# Reading a Two-Helix Surface: An Antibody Against a YdcH Family Protein

How does an antibody grip a small helical protein whose exposed face is greasy in one place and densely charged in the next? That is the problem posed by this YdcH family protein from an Alphaproteobacteria bacterium. Leucine and phenylalanine side chains ask for hydrophobic cover, while the arginines, lysines and acids between them punish a badly placed charge. Everything said here about binding, structures and outcomes alike, comes from computational prediction, not from measurement.

Target: MADTELKSSQNSRLQALRNRHTDLSNQIEEAHRSPSTTDFFLRQLKKQKLIVKEEIHRIRESGTATA

Starting antibody, heavy (H:) and light (L:) variable domains: VH: QVQLQESGPGLVKPSETLSLTCTVSGGSVTGRFYGWGWIRQPPGKGLEWIGSISYSRITNYNPSLKSRVTISVDTSKNQFSLKMNSMTAADTAVYYCARSYSFILRSTGEAVFLDIDYWGQGTLVTVSS VL: QSALTQPPSVSGAPGQRVAISCTGSSANIGAGTPVHWYQQLPRTAPKLLIYGENDRASGVPDRFSGSQSGTSASLVITGLQPEDEADYFCQSTEFLSNGIVFGTGTKVTVL

Predicted structure:
């Protein structure tokens, strides 16, 4: 029972992180096209995307049980 | 360089509404990828985020304050404002306006607010009879 | 909502190293949201010190550095100077609500 709720919670979290990663990718593309974009903003978006990707990998690695 | 300046009353009576305005100079309140927010600090205490409004006019508020807070933008005056209803002594604090980076989540339409790169000087608001 | 937890104070002599912890949860730092740091000198507004975990804001000396891992972040000051005496706040974002959350603040005292 607790394990099932944990798996469901991690799956929802994983999907939210994947959605965030995609949103950040789209935002980086949009920012690249805008002449008002600063290097600070782009660096921050790219840093966030990396951190989100690392968290996605951490969850997948911690949730993976080798049979 | 961007400068932010708070203006409004320093004294508010209990149960009344606080209205503060932040005037933006050296940049535009409509600037793409920016958000505009309010943070408060009770004397001798920590920082509490009140809420922010994105360049696309999407707001996000601290859930503990949301029922009595409104943040808005006046583009003709290059200003943004805070309105907080039902003030009590617990709301006595220095109020800061602030600029952050911001972007919009395509998947949800929600706004994300990032680091705060410019702060106003702060204005003390005292709630007292 | 819930503040990020910081020690109330840390101290060091000039030239020493101090570290300030910032502890959050899986709902903020642990969701991969970057941590930012602010310095507040006495009777002044906060100013951005570190953004995006470990990038220094313009004009910030390289004796300030940041890191984050898991649900926590850290600000390190090496070569402590008298002008570093200030309050330091971390900031993150609640992942689902996208709300800003600040740390409880740390007073750095230079002995």
């Amino acid at each position: 029972m607790a394990d099932t709720e944990l798996k469901s919670s991690q799956n929802s979290r994983l999907q939210a992180l994947r959605n965030r990663h995609t949103d950040l990718s789209n935002q980086i593309e949009e920012a690249h096209r805008s002449p008002s974009t600063t290097d600070f903003f782009l660096r921050q978006l790219k840093k966030q995307k990396l951190i989100v990707k690392e968290e996605i990998h951490r969850i997948r690695e911690s949730g993976t049980a080798t049979a | 360089q961007v400068q932010l300046q708070e203006s409004g009353p320093g004294l508010v009576k209990p149960s009344e509404t606080l209205s503060l305005t932040c005037t933006v100079s050296g940049g535009s309140v409509t600037g793409r990828f920016y958000g505009w927010g309010w943070i408060r600090q009770p004397p001798g205490k920590g920082l509490e985020w009140i809420g922010s409004i994105s360049y696309s006019r999407i707001t996000n508020y601290n859930p503990s304050l949301k029922s009595r807070v409104t943040i808005s933008v006046d583009t003709s005056k290059n200003q943004f404002s805070l309105k907080m209803n039902s003030m009590t002594a617990a709301d006595t604090a220095v109020y800061y306006c602030a600029r952050s980076y911001s972007f919009i989540l395509r998947s949800t339409g929600e706004a994300v607010f990032l680091d705060i790169d410019y702060w106003g000087q702060g204005t003390l608001v005292t709630v007292s009879s | 909502q819930s503040a990020l937890t910081q020690p109330p104070s840390v101290s060091g002599a000039p030239g020493q190293r101090v570290a300030i912890s910032c502890t959050g949860s899986s709902a903020n730092i642990g969701a991969g949201t970057p941590v930012h740091w602010y310095q507040q000198l006495p009777r002044t507004a906060p100013k951005l010190l570190i953004y995006g975990e470990n990038d220094r804001a313009s004009g910030v000396p390289d004796r300030f550095s940041g890191s984050q891992s898991g649900t926590s972040a850290s600000l390190v000051i090496t070569g402590l100077q008298p002008e570093d005496e200030a309050d330091y706040f971390c900031q993150s974002t609640e992942f689902l609500s996208n709300g800003i959350v600040f740390g409880t603040g740390t007073k750095v005292t230079v002995l």

Numbering is sequential along each chain. In the starting model, H:Phe33 and H:Phe103 cover target residues such as Phe41, Leu24 and Leu45. L:Phe95 sits near target Leu17 and Arg20, and L:Asp55 forms salt bridges with target Arg43 and Lys47.

## The inter-helix loop and the light-chain edge

Can a positive charge replace the tyrosine facing the target's loop? The first candidate carries H:p.Tyr101Arg in CDR-H3, with L:p.Ser26Thr, L:p.Pro34Lys and L:p.Gly52Ala. It underperforms the parent sequence in silico, so the parent stays. H:Tyr101 hydrogen-bonds to target Thr38 and packs on target Phe41; arginine keeps only the packing. L:Lys34 gains contacts with target Lys47, Gln48 and Ile51, but setting lysine beside lysine probably adds repulsion. L:Ala52 also loses a backbone hydrogen bond to target Lys47.

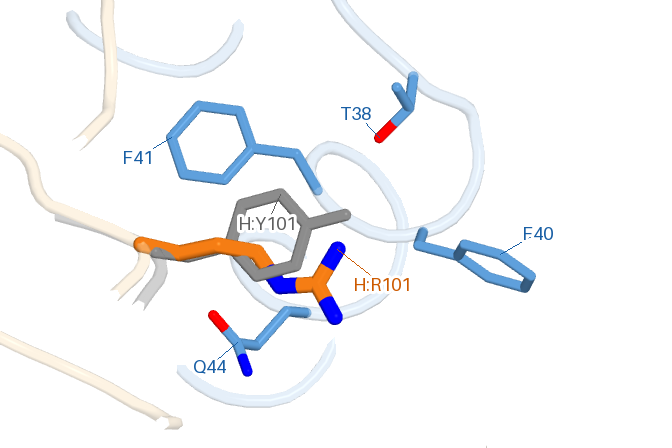
Close-up of H:p.Tyr101Arg, with the old side chain gray, the new one orange, and target Thr38, Phe40, Phe41 and Gln44 in blue. Dashes in these pictures mark polar contacts in a single prediction; the text follows the consensus of the predictions, so the two can differ.

What if both chains change their side chains along the first helix? This candidate combines H:p.Arg32Val, H:p.Ser107Ile, L:p.Glu53Asn and L:p.Phe95Met. A large predicted loss follows, and the parent is kept. In the parent, H:Arg32 pairs with target Glu30, H:Ser107 hydrogen-bonds to target Asp23, and L:Phe95 packs on target Ala16, Leu17 and Arg20. The new complex is not modelled reliably enough to read its contacts. One likely contributor is isoleucine's inability to replace serine's side-chain hydrogen bond.

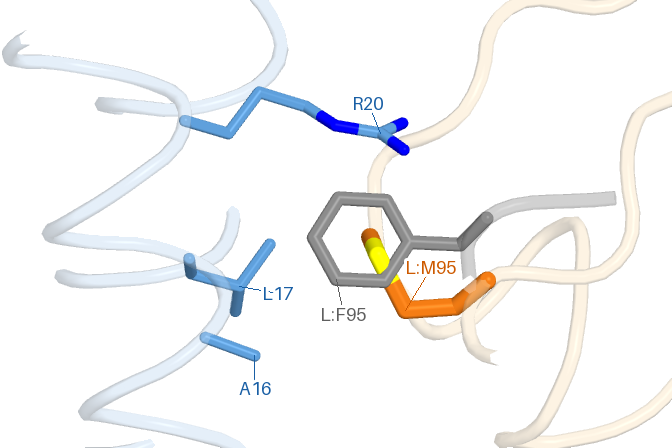
Close-up of L:p.Phe95Met with target Ala16, Leu17 and Arg20.

Does the interface need a side chain at H:33 at all? H:p.Phe33Gly tests this in CDR-H1, accompanied by L:p.Ser26Arg and L:p.Asp55Glu. Predicted affinity falls sharply, and the parent sequence remains in place. H:Phe33 normally packs on target Ala31, Ser34 and Phe41. Glycine has no side chain to cover them, which plausibly contributes, although the model gives no dependable new contacts and the three mutations cannot be separated.

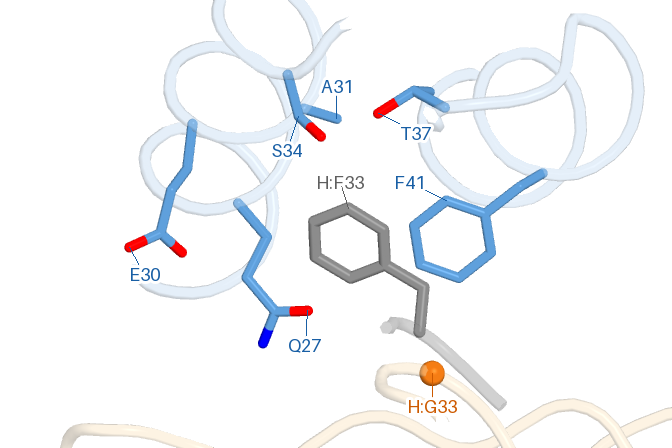
Close-up of H:p.Phe33Gly with target Glu30, Ala31, Ser34 and Phe41.

Could an aromatic ring at the light chain's edge find new partners? L:p.Ser26Tyr arrives with H:p.Val112Ala, L:p.His36Asn and L:p.Asp55Glu. The set is expected to hurt binding, and the parent is retained. L:Tyr26 does gain packing on target Arg13 and Glu55 and a hydrogen bond to Glu55, in place of serine's backbone bond to Arg13. L:Glu55 keeps its salt bridge with target Lys47 but not the one with Arg43. H:112 and L:36 have no steady contact afterwards. With gains and losses this mixed, the contacts don't explain the result.

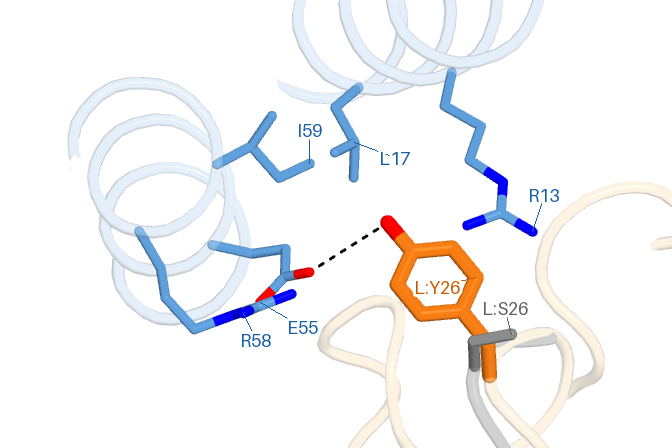
Close-up of L:p.Ser26Tyr with target Arg13, Leu17 and Glu55.

## CDR-H3 and its light-chain neighbors

Can CDR-H3 shed two charges while CDR-L1 gains bulk? The next candidate makes H:p.Arg106Pro, H:p.Asp115Thr and L:p.Ala31Leu. It is predicted to strengthen binding and becomes the new parent sequence. H:Thr115 keeps the hydrogen bond to target Gln44, adds one from its backbone, and packs on target Phe40. H:Pro106 now touches target Asp23 instead of Asn26. L:Leu31 packs on target Arg13 and Leu17, where alanine hardly reached; its larger hydrophobic side chain may help there. L:Asp55 loses its bridge to Lys47 but keeps the one to Arg43. The credit belongs to the set, not to one mutation.

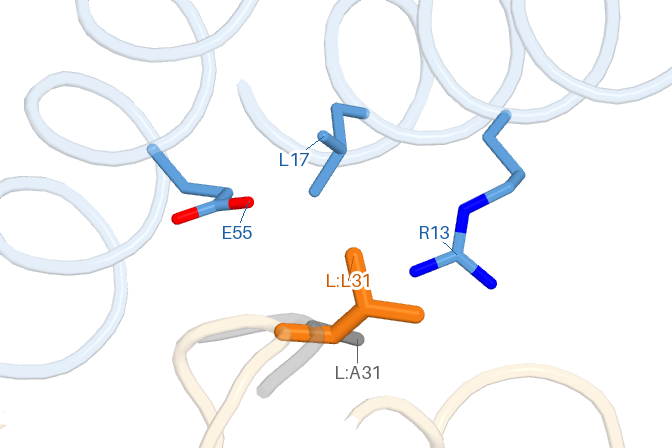
Close-up of L:p.Ala31Leu with target Arg13, Leu17 and Glu55.

Will histidine do phenylalanine's job at L:95? L:p.Phe95His in CDR-L3 is tried with H:p.Tyr34Glu and L:p.Glu53Leu. The model forecasts a large loss, so the parent carries on. L:Phe95 packs on target Ala16, Leu17 and Arg20, whereas L:His95 contacts only Arg20, through packing and a side-chain hydrogen bond. Histidine's more polar ring is probably a poorer cover for leucine. L:Leu53 gains packing on target Lys47 and Ile51, and other hydrogen bonds and a salt bridge appear, yet the prediction remains much weaker.

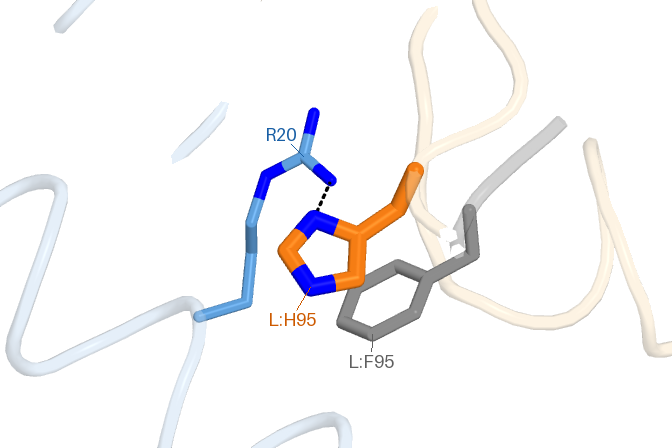
Close-up of L:p.Phe95His, with the old binder laid onto the new pose, and target Arg20.

How much does side-chain shape matter in CDR-H1 and CDR-L1? H:p.Arg32Tyr and H:p.Phe33Val are combined with L:p.Leu31Ile and L:p.His36Val. This candidate is predicted to weaken binding, leaving the parent unchanged. H:Tyr32 trades the salt bridge with target Glu30 for packing on target Ser34 and Ser36. H:Val33 still meets target Phe41 but loses Glu30 and Ala31, as might be expected of a smaller side chain. L:Ile31 keeps target Leu17 and exchanges Arg13 for Glu55.

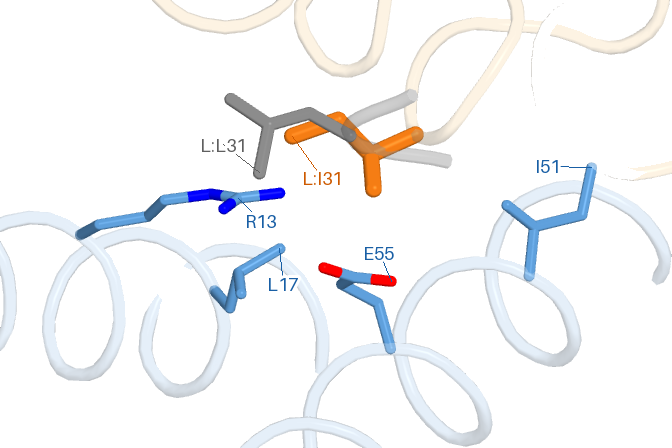
Close-up of L:p.Leu31Ile with target Arg13, Leu17, Ile51 and Glu55.

Is there room for a large ring where CDR-L1 has a glycine? L:p.Gly32Phe is joined by H:p.Ser102Pro and H:p.Leu105Val. Predicted affinity falls by a wide margin, and the parent sequence holds. L:Gly32 lies close to target Gln48, Ile51 and Val52, so phenylalanine's bulk may be hard to fit. H:Leu105, which packs on target Arg20 and Asp23, also becomes smaller. No trustworthy new arrangement emerges to show which change matters most.

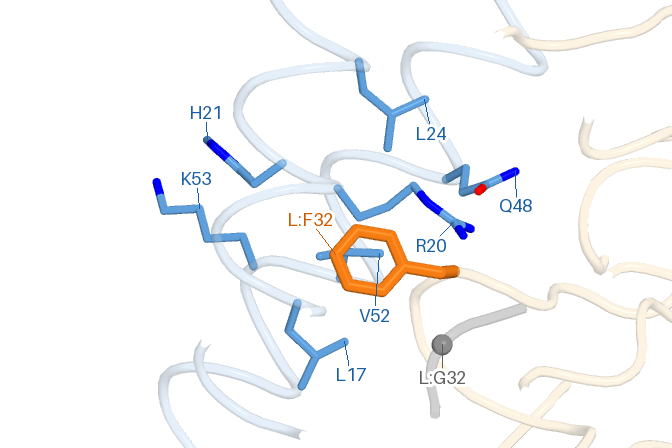
Close-up of L:p.Gly32Phe, with the variant laid onto the earlier design's pose, and target Leu17, Leu24, Gln48 and Val52.

## The light chain against the second helix

Can longer light-chain side chains collect more contacts? L:p.Gly32Leu, L:p.Gly52Gln and L:p.Asn98Arg are tested alongside H:p.Tyr55His. The candidate underperforms in silico, and the parent is not replaced. L:Gln52 keeps the backbone hydrogen bond to target Lys47 and adds packing and a side-chain hydrogen bond at Gln44. L:Leu32 packs on target Arg20. But L:Asn98, which hydrogen-bonds to Arg20, becomes an arginine near that same positive charge. Repulsion there is a reasonable explanation, though not an isolated one.

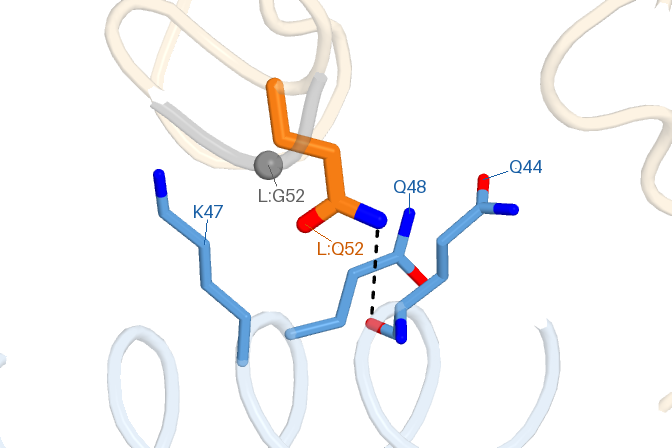
Close-up of L:p.Gly52Gln with target Gln44, Lys47 and Gln48.

What does L:p.Pro34Ser do in CDR-L1 on its own? It outperforms the parent in silico and is carried forward as the new parent sequence. The proline packs on target Gln48, while serine only grazes target Gln44 and Lys47. Elsewhere, H:Ile104 gains a backbone hydrogen bond to target Gln27, but H:Thr115 loses its backbone bond to Gln44, and some packing disappears. Because this mutation is alone, the predicted gain is its own, even though the contacts don't make the reason clear.

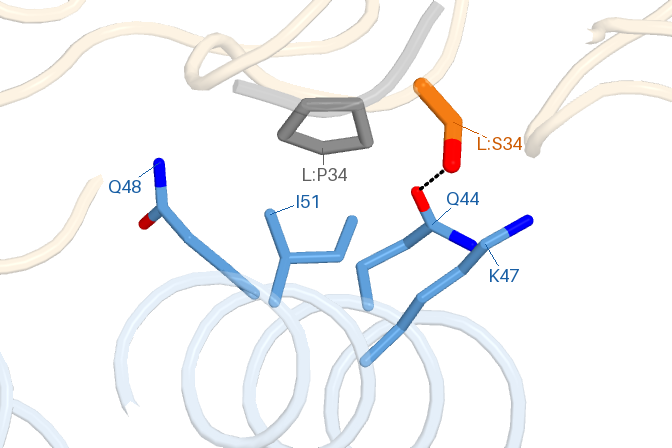
Close-up of L:p.Pro34Ser with target Gln44, Lys47, Gln48 and Ile51.

Can the two heavy-chain phenylalanines be exchanged for near relatives? H:p.Phe33Leu and H:p.Phe103Tyr are made together with L:p.Thr33Lys. The candidate is expected to hurt binding badly, and the parent persists. H:Phe33 packs on target Glu30, Ala31 and Phe41; H:Phe103 covers target Leu24, Gln27, Phe41 and Leu45. Tyrosine brings a polar hydroxyl to this largely greasy patch, a plausible cost. The new complex is too uncertain to apportion blame.

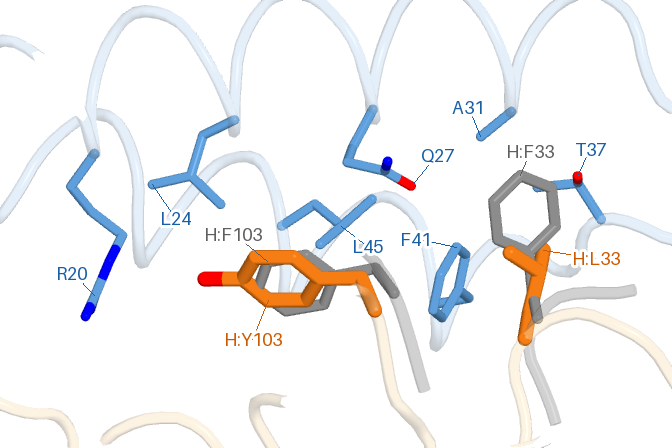
Close-up of H:p.Phe103Tyr and H:p.Phe33Leu with target Leu24, Gln27, Ala31, Phe41 and Leu45.

How much does the negative charge at L:55 contribute? L:p.Asp55Asn, made alone in CDR-L2, removes it. The result is a predicted loss, so aspartate stays in the parent. L:Asp55 forms a salt bridge with target Arg43, while the neutral asparagine just brushes it. Losing that charge attraction is the likeliest reason in this background.

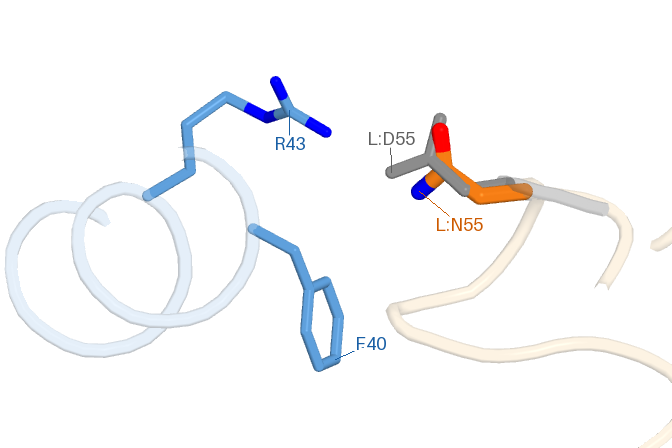
Close-up of L:p.Asp55Asn with target Phe40 and Arg43.

Does arginine belong back at H:106? H:p.Pro106Arg restores it, together with L:p.Thr33Gln and L:p.Ser34Thr. Predicted affinity falls, and the parent is kept. H:Arg106 makes a backbone hydrogen bond to target Asp23 and packs on target Asn26, where proline packs on Asp23. L:Thr34 touches target Lys47 and Gln48 more firmly than serine does. Meanwhile L:Glu53 loses a salt bridge with Lys47 and L:Asn54 gains a hydrogen bond to it. This exchange of contacts doesn't account for the outcome.

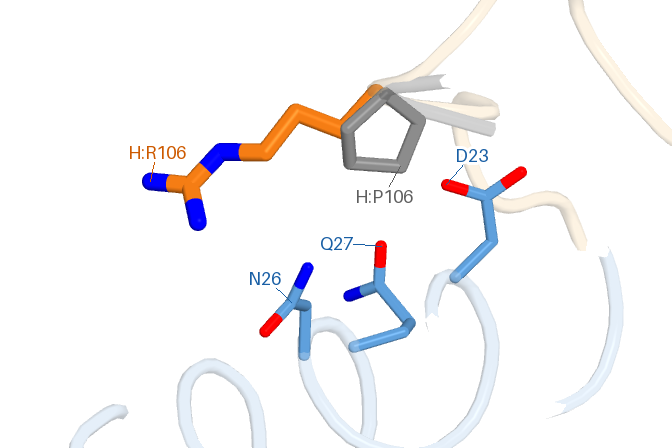
Close-up of H:p.Pro106Arg with target Asp23, Asn26 and Gln27.

## The charged rim and the CDR-H3 tip

Can the rim give up charge on both chains at once? H:p.Arg32Leu and L:p.Asp55Asn are combined with H:p.Thr108Val and L:p.Thr33Gln. The set is a predicted gain, and all four mutations enter the new parent sequence. This is surprising from the contacts: the salt bridges to target Glu30 and Arg43 both vanish, as does the one from L:Glu53 to Lys47. H:108 has no steady contact before or after. L:Leu31 and L:Phe95 now pack on target Ile51, but that doesn't identify which mutation helps.

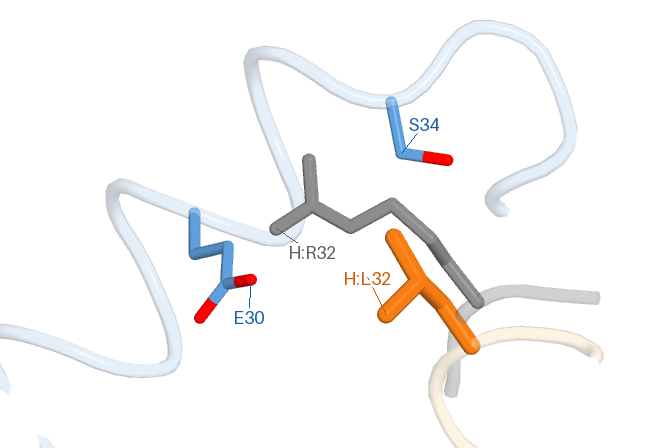
Close-up of H:p.Arg32Leu with target Glu30 and Ser34.

Does the new leucine at H:32 matter in itself? H:p.Leu32Ser, tested alone, is predicted to perform about the same, so the leucine version remains the parent. H:Leu32 only skims target Glu30 and Ser34, and serine has no steady contact, so little is lost directly. Elsewhere, H:Glu110 gains a salt bridge with target Arg20, while L:Asn98 loses its hydrogen bond to it.

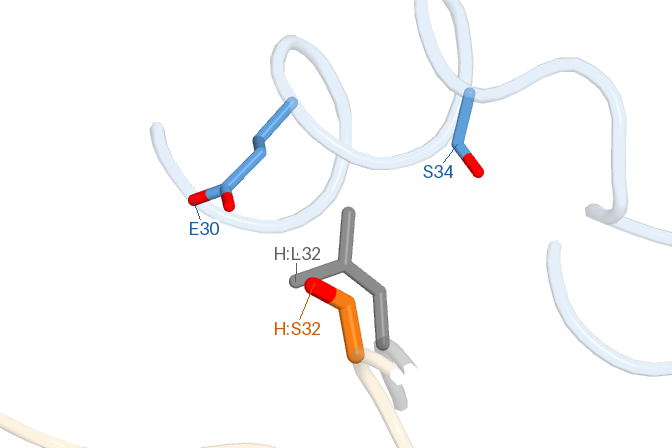
Close-up of H:p.Leu32Ser with target Glu30 and Ser34.

How freely can the tip of CDR-H3 vary? H:p.Ser102Lys, H:p.Ile104Thr and H:p.Ser107Asp go in together. This candidate falls far behind the parent in silico, and the parent stands. H:Ser107 hydrogen-bonds to target Asp23 through both backbone and side chain; an aspartate there would set two negative charges against each other, a probable penalty. H:Ile104 has a backbone hydrogen bond to target Gln27. The new contacts cannot be read with confidence.

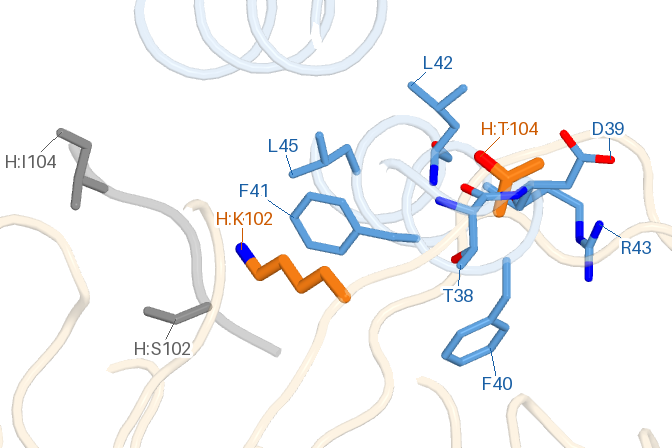
Close-up of H:p.Ile104Thr and H:p.Ser102Lys, with the variant laid onto the earlier design's pose, and target Thr38, Phe41, Arg43 and Leu45.

The best design overall is therefore the parent carrying H:p.Arg32Leu, H:p.Arg106Pro, H:p.Thr108Val, H:p.Asp115Thr, L:p.Ala31Leu, L:p.Thr33Gln, L:p.Pro34Ser and L:p.Asp55Asn. Its predicted gain over the starting antibody is large, and its modelled interface is confident.

Final antibody: VH: QVQLQESGPGLVKPSETLSLTCTVSGGSVTGLFYGWGWIRQPPGKGLEWIGSISYSRITNYNPSLKSRVTISVDTSKNQFSLKMNSMTAADTAVYYCARSYSFILPSVGEAVFLTIDYWGQGTLVTVSS VL: QSALTQPPSVSGAPGQRVAISCTGSSANIGLGQSVHWYQQLPRTAPKLLIYGENNRASGVPDRFSGSQSGTSASLVITGLQPEDEADYFCQSTEFLSNGIVFGTGTKVTVL

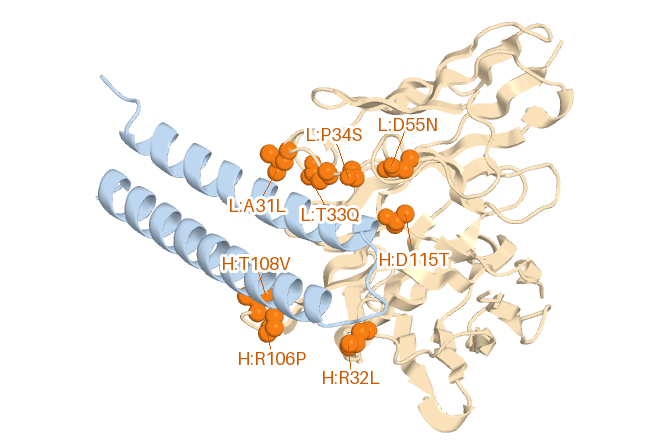
The whole final complex, with the target pale blue, the binder pale orange, and side chains that differ from the start shown as orange spheres.

## What this target wants from a binder

The predictions favor an aromatic, hydrophobic core. Phenylalanine at H:33 covers target Ala31 and Phe41, and glycine, valine and leucine there all belong to weaker candidates. L:Phe95 serves target Leu17, Ile51 and Val52; methionine and histidine both appear in large predicted losses. H:Phe103 is worth keeping over target Leu24 and Leu45, though only tyrosine is tried, and never alone.

Around that core, small polar side chains have a place. Serine at H:107 suits target Asp23, while isoleucine and aspartate accompany large losses. Serine at L:34 has the clearest support, since its predicted gain over proline comes from a single mutation; lysine and threonine there occur only in weaker sets.

Charge needs more caution. The predictions argue against adding arginine at L:98, beside target Arg20, or bulk at L:32, but both lessons come from combined mutations. A salt bridge to target Glu30 from H:32 seems dispensable: leucine is part of a predicted gain, and serine matches it. L:55 stays unresolved, because asparagine costs predicted affinity alone yet belongs to the best set.